Q: What is the target, and how does the starting design sit on it?

A: The target is a virion protein from an unclassified Caudoviricetes phage, and the binder is a nanobody, numbered sequentially along its chain. All structures and binding effects here are computed rather than measured, and may be mistaken.

Q: The sequences are these.

Target: MSTRLFTVPVVMGDLNRVAERIVRQIVVNSVATLREVTPRDTSWARANWVPNIGAPRTDPLGNYPGRGGHAGPQLQEQDTLATRVLLQYRLNMGAVYISNNVPYIGRLNEGSSGQAPAGFVQSAIARVIQDTIRQFGGRDISRG

Starting design: EVQLVESGGGLVQAGGSLRLSCVASGITIKKNLLAWYRQPPGNERDWVATIYSESTYYADSVKGRFTVSRDNAKNTLYLQMNSLEPEDTATYYCWDFIEEIWGQGTLVTVSS

Backbone model:
Amino acid sequence: MSTRLFTVPVVMGDLNRVAERIVRQIVVNSVATLREVTPRDTSWARANWVPNIGAPRTDPLGNYPGRGGHAGPQLQEQDTLATRVLLQYRLNMGAVYISNNVPYIGRLNEGSSGQAPAGFVQSAIARVIQDTIRQFGGRDISRG
Amino acid sequence: EVQLVESGGGLVQAGGSLRLSCVASGITIKKNLLAWYRQPPGNERDWVATIYSESTYYADSVKGRFTVSRDNAKNTLYLQMNSLEPEDTATYYCWDFIEEIWGQGTLVTVSS
């Protein structure tokens, strides 16, 4: 008999890699979508969608730059932190949390800005889930 | 089918410039973590540059000479290479860290 038998550890390894790629894509799509739809006044709120492995962050990046100010350094810091998560993440490290710790983020999500309707966070996540499922749902995800 | 296809390589004299392209199909590269690597003849694949979201990162050997960018409308990653040196001679590859896929490569030869 020349048939090669796969063991459970080999099958588990392949599923773990697929799951890890899906999680990374959800993180990328979520940060990008939330950053795009978050009101852009000073960009501080949209620069604060930060992924973290194992626990949500508890502090905002930087300080409120003031009306008419600019949160450019925080956008770069957000990108650097997200890059670290994307490079380091493995399935056995627990959940990836995306958090926003600016003090007024809740009021923005209640519709306090004309730039985004109430519930824009929930709408963004629903869109991300749908798009990610579509992205992976019709593909051959095995690597043979 | 998910593919990355590099192009734009060729022969160029030292001090010259080239622009490489990496066209993605079957995936959207918008905001993804993408990189350029290069493999000099007879050597290992070396990291060159990375782009994520609106941020870029470069190997020390190419800083100030190379620029990575992307055009989301064309689903294309670019590498602008200026002030080329003979040691930049290599096959250049694009890589998607999320999908874990390589392109086929495009050869750059820099003559002295």

Which parts meet?

A: The binder lies against a largely helical surface. CDR1 reaches target Q25, A32, T83, L86 and L87. CDR2 gathers around target D79 and R35, while CDR3 meets V28, L87 and several arginines, including R24 and R139. Each step makes one replacement in the parent sequence, the best design up to that point.

Q: What does I98→L do in the binder's CDR3?

A: Computed binding goes down sharply. I98 rests against target R24, Q25 and V28, whereas the leucine variant has no reliable placement. Leucine is equally greasy but branches farther from the backbone, so shape probably matters here.

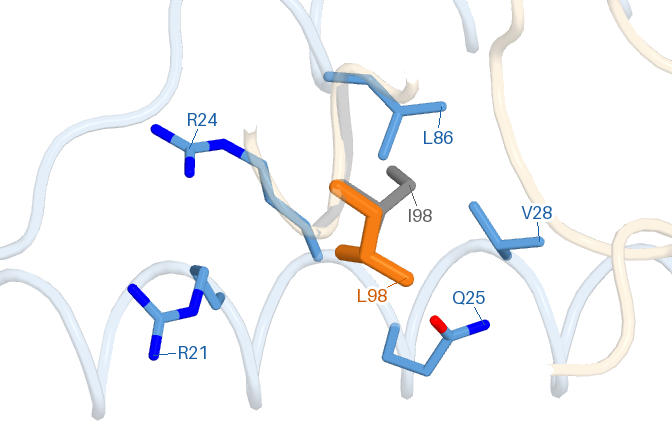
I98→L, overlaid on the parent's pose, near target R24, Q25 and V28, with the old side chain gray, the new one orange and target residues blue. Here and below, any dashes link polar atoms that lie close in one sampled model; a bond that most other predictions lack is treated as absent in the text.

Q: And N32→D in CDR1?

A: The variant is predicted to bind far more weakly. Binder N32 hydrogen-bonds to target Q25, and with aspartate the docking becomes uncertain. Losing the amide's hydrogen-bond donor, or adding a negative charge, could be responsible.

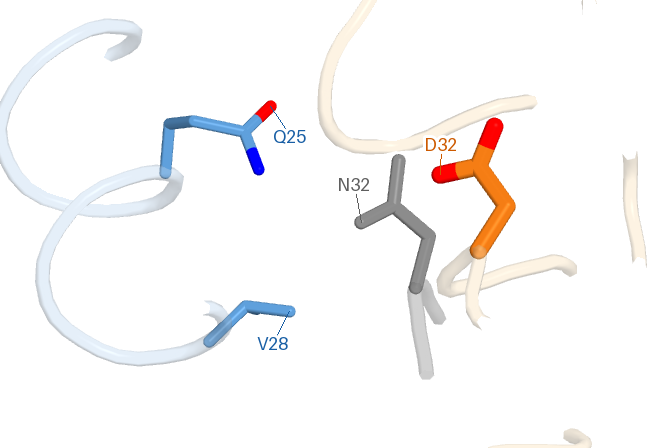
N32→D with target Q25 and V28.

Q: What about N32→Q?

A: This is expected to enhance affinity. Glutamine keeps the hydrogen bond to target Q25, while binder K31 gains contact with target N29 and binder Y52 with V28. A longer neutral amide may let the neighboring loops settle better. Q32 enters the parent sequence.

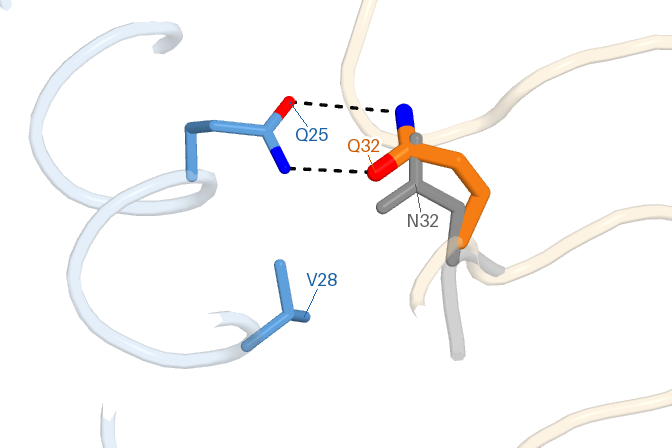
N32→Q with target Q25 and V28.

Q: How does Y52→Q fare in CDR2?

A: Computed binding falls steeply. The tyrosine covers target V28, D79, A82 and L86, and the model cannot place the glutamine variant with confidence. A flexible polar chain is probably a poor substitute for a broad ring on this mostly nonpolar patch.

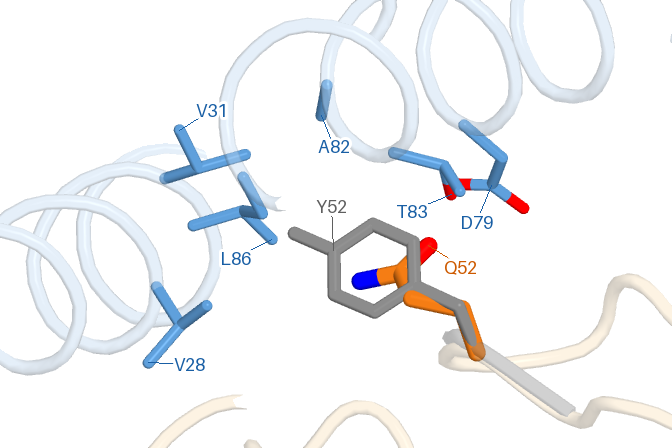
Y52→Q, overlaid on the parent's pose, near target V28, D79, A82 and L86.

Q: What happens with S55→R, in the same loop?

A: It is expected to reduce affinity greatly. Binder S55 sits against target D79, hydrogen-bonding through both backbone and side chain. Arginine could in principle pair with that acid, but no dependable complex emerges, perhaps for lack of room.

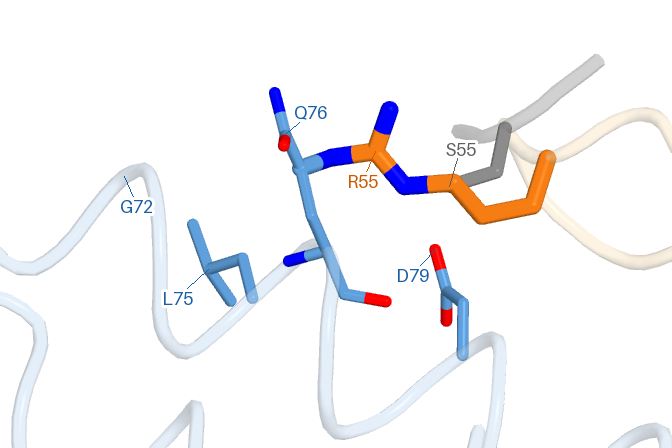
S55→R with target L75, Q76 and D79.

Q: And K30→Y in CDR1?

A: Computed binding is essentially unchanged. Either side chain only grazes target E36, suggesting a peripheral position. Contacts from binder K31 to target N29 and binder E100 to target R21 disappear without evident cost. The parent keeps K30.

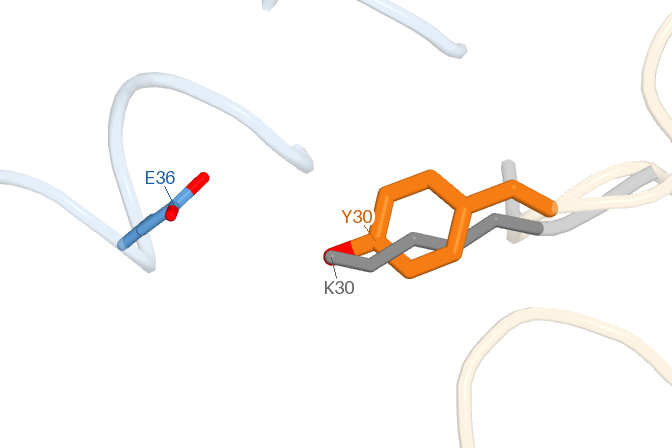
K30→Y with target E36.

Q: What does S55→H give?

A: Much weaker binding is predicted. Histidine can form hydrogen bonds, yet no trustworthy arrangement replaces serine's hold on target D79. Together with the arginine result, this suggests the position needs a small residue.

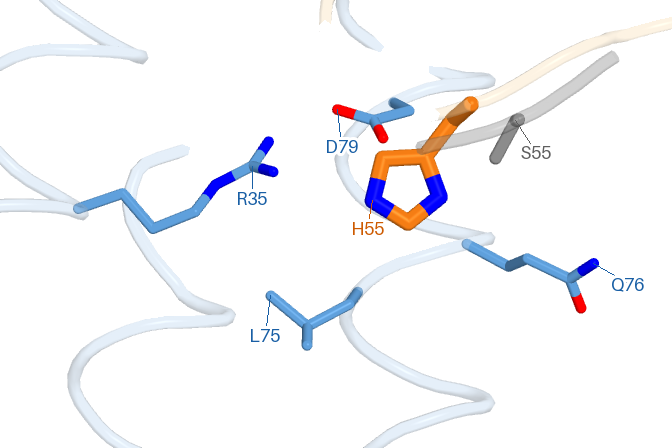
S55→H with target R35, L75, Q76 and D79.

Q: How about L33→I in CDR1?

A: Computed binding drops a long way. Binder L33 nestles against target T83, L86 and L87, and the isoleucine variant finds no convincing fit. Branching next to the backbone may keep it from filling the same space.

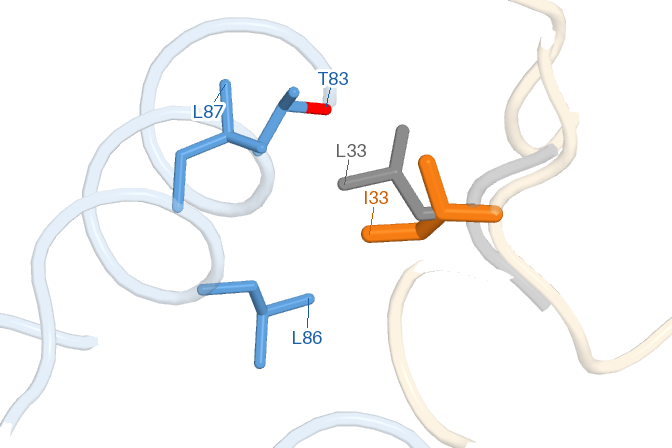
L33→I with target T83, L86 and L87.

Q: And I101→Q in CDR3?

A: The design is predicted to bind more weakly. Neither residue makes lasting contact with the target, so the contacts do not explain the loss. An effect on the loop's own shape is possible. I101 stays.

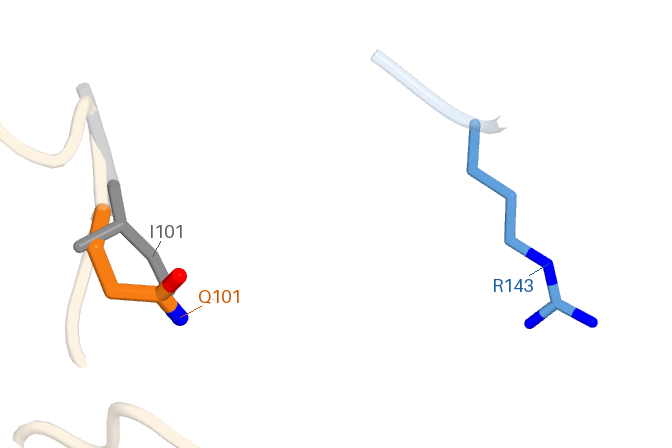
I101→Q with target R143.

Q: What does I98→L do now that the parent carries Q32?

A: Again, it is expected to reduce affinity severely. In this parent, I98 touches target L86 as well as R24, Q25 and V28, and leucine again leaves the binding mode unresolved. The repeat supports a preference for isoleucine's shape.

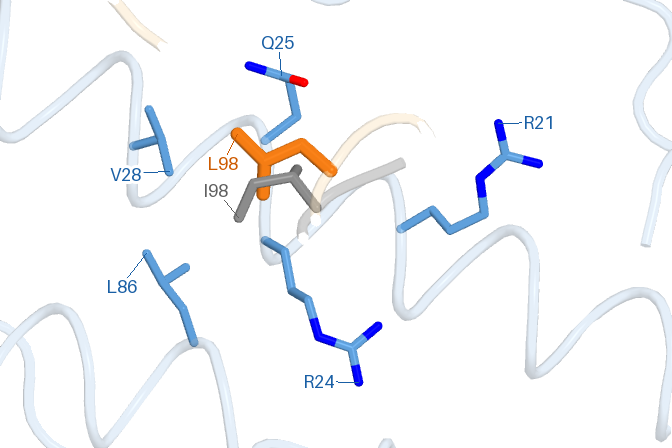
I98→L with target R24, Q25, V28 and L86.

Q: What follows from S53→R in CDR2?

A: Computed binding goes down heavily. Binder S53 hydrogen-bonds to both target R35 and D79, while the arginine variant cannot be positioned reliably. A long cation probably crowds this junction and may repel R35.

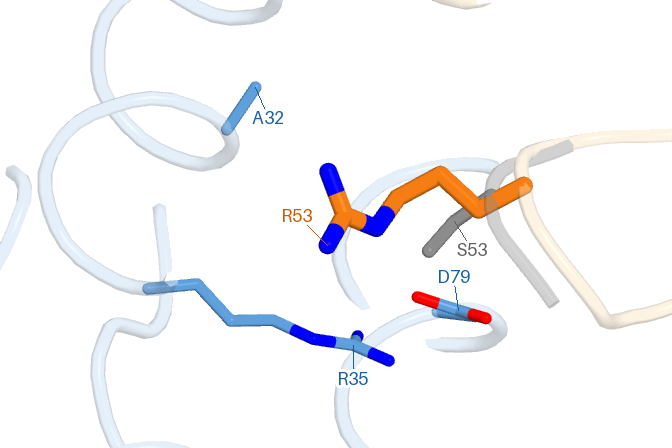
S53→R with target A32, R35 and D79.

Q: And E99→L in CDR3?

A: This variant is predicted to bind more tightly. Binder E99 forms salt bridges with target R139 and R143, plus a backbone hydrogen bond to R143. Leucine gives these up and leans on target F136. The backbones of binder F97 and I98 gain hydrogen bonds to target R24, and binder E100 trades close packing with R21 for R24.

Salt bridges exposed to water often contribute little, so a nonpolar contact and a better-seated loop may outweigh them. L99 is carried forward.

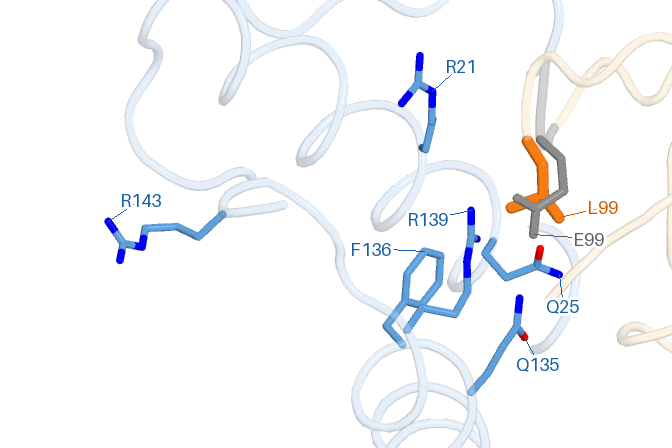
E99→L with target F136, R139 and R143.

Q: How does L33→I behave in this new parent?

A: Computed binding again falls substantially. This time the contacts are visible: isoleucine retains target L86 but loses T83 and L87. Binder Y52 also loses L86, and binder S55 its backbone hydrogen bond to target D79. A poor fit here seems to unsettle CDR2 too.

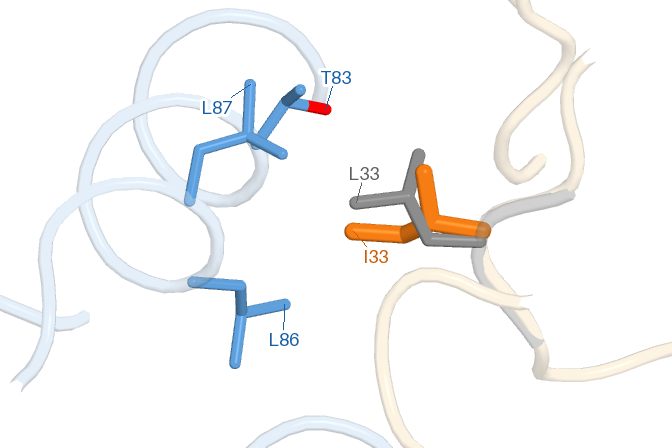
L33→I with target T83, L86 and L87.

Q: What about E54→H in CDR2?

A: Predicted affinity stays about level. The salt bridge to target R35 becomes a hydrogen bond, histidine adds contact with L75, and the backbone bond to D79 survives. Binder F97 loses its backbone bond to target R24. These changes may offset one another, and the negative charge appears dispensable. E54 remains.

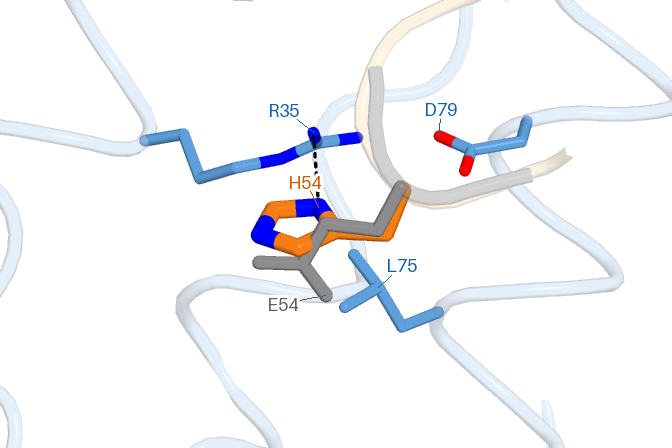
E54→H with target R35, L75 and D79.

Q: And S53→D?

A: A large reduction in affinity is expected. Serine's bonds to target R35 and D79 give way to an uncertain docking. Aspartate might attract R35 but would repel D79. Since arginine also fares badly, a small neutral hydroxyl seems best suited between these opposite charges.

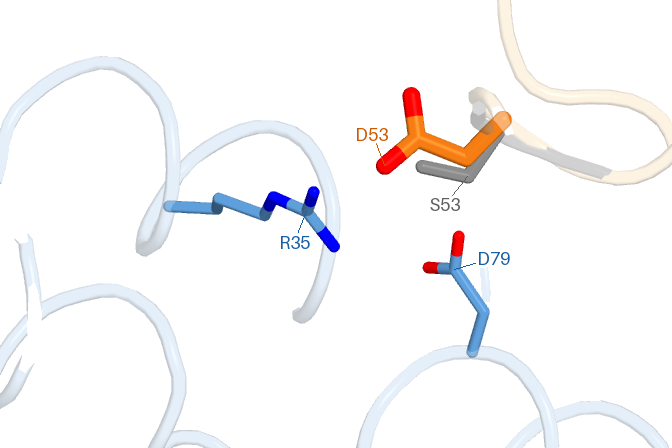
S53→D, overlaid on the parent's pose, near target R35 and D79.

Q: What does Y52→T do?

A: The nanobody is predicted to bind much more weakly. Threonine keeps contact with target D79 but loses A82 and L86, and the binder shifts. Binder E54 picks up target R46, and binder Y57 reaches Q76 and D79. However, binder K31 loses target A32, binder L33 loses L87, and binder S53 loses R35. As with glutamine, removing the ring seems to remove an anchor.

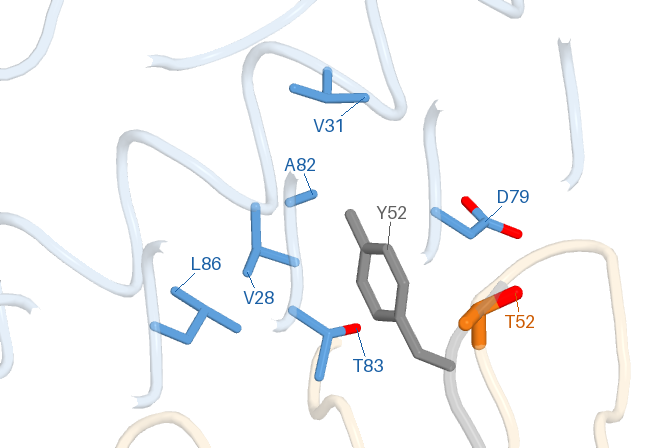
Y52→T with target D79, A82 and L86.

Q: And K31→G in CDR1?

A: Computed binding goes down. Binder K31 lies along target N29 and A32, whereas glycine only brushes V28 and A32. Binder I27 gains contact with target Q135 and binder K30 a salt bridge to E36, but binder F97 and E100 each lose an interaction with target R24. Lost side-chain surface and a floppier loop are plausible causes, and K31 is retained.

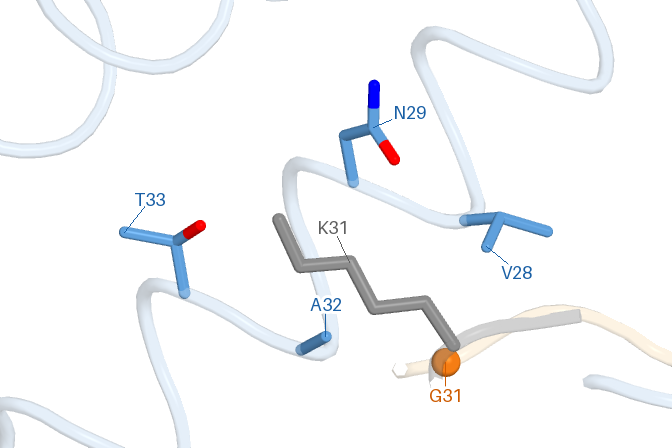
K31→G with target V28, N29 and A32.

Q: What comes of F97→H in CDR3?

A: The replacement is expected to enhance affinity. Histidine preserves phenylalanine's contact with target L87 and the backbone hydrogen bond to R24, and adds a hydrogen bond to the backbone of target L86. A ring with a polar nitrogen apparently serves both roles. H97 joins the parent sequence.

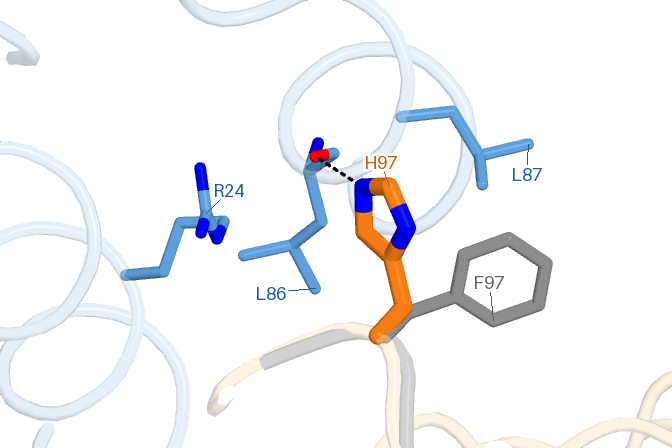
F97→H with target R24, L86 and L87.

Q: Which design is best overall?

A: The one combining N32→Q, E99→L and F97→H. It is predicted to bind much more tightly than the starting design, with a confidently modelled interface.

Its sequence: EVQLVESGGGLVQAGGSLRLSCVASGITIKKQLLAWYRQPPGNERDWVATIYSESTYYADSVKGRFTVSRDNAKNTLYLQMNSLEPEDTATYYCWDHILEIWGQGTLVTVSS

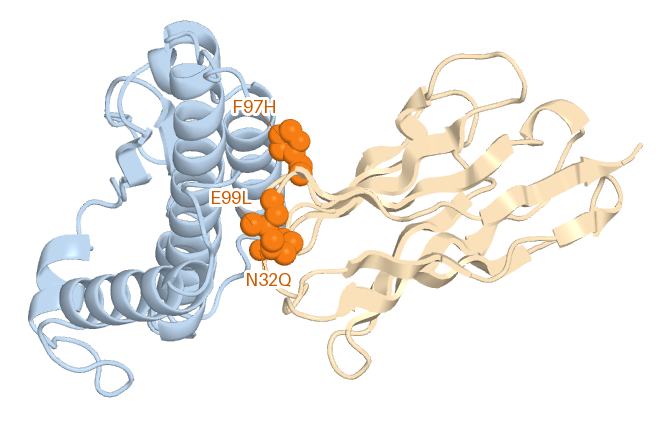
The whole final complex, with the target pale blue, the binder pale orange and side chains that differ from the start as orange spheres.

Q: What does this target want from a binder?

A: The predictions favor closely fitted side chains over the target's V28, A82, T83, L86 and L87: leucine at binder position 33, tyrosine's ring at 52 and isoleucine at 98. Around target D79 and R35, they favor small serines at binder 53 and 55. Target Q25 suits a neutral amide at binder 32, with glutamine ahead of asparagine.

In CDR3, they favor a ring that can hydrogen-bond at 97 and leucine at 99 against target F136, with the loop's backbone and E100 engaging target R24 and R21. Binder K31 and I101 are worth keeping, while positions 30 and 54 tolerate the replacements tried.

The predictions argue against exchanging leucine and isoleucine at 33 or 98, removing the ring at 52, putting bulk or charge at 53 or 55, and placing an acid at 32. Although this surface is rich in arginine, fit appears to count for more than simply matching its charges.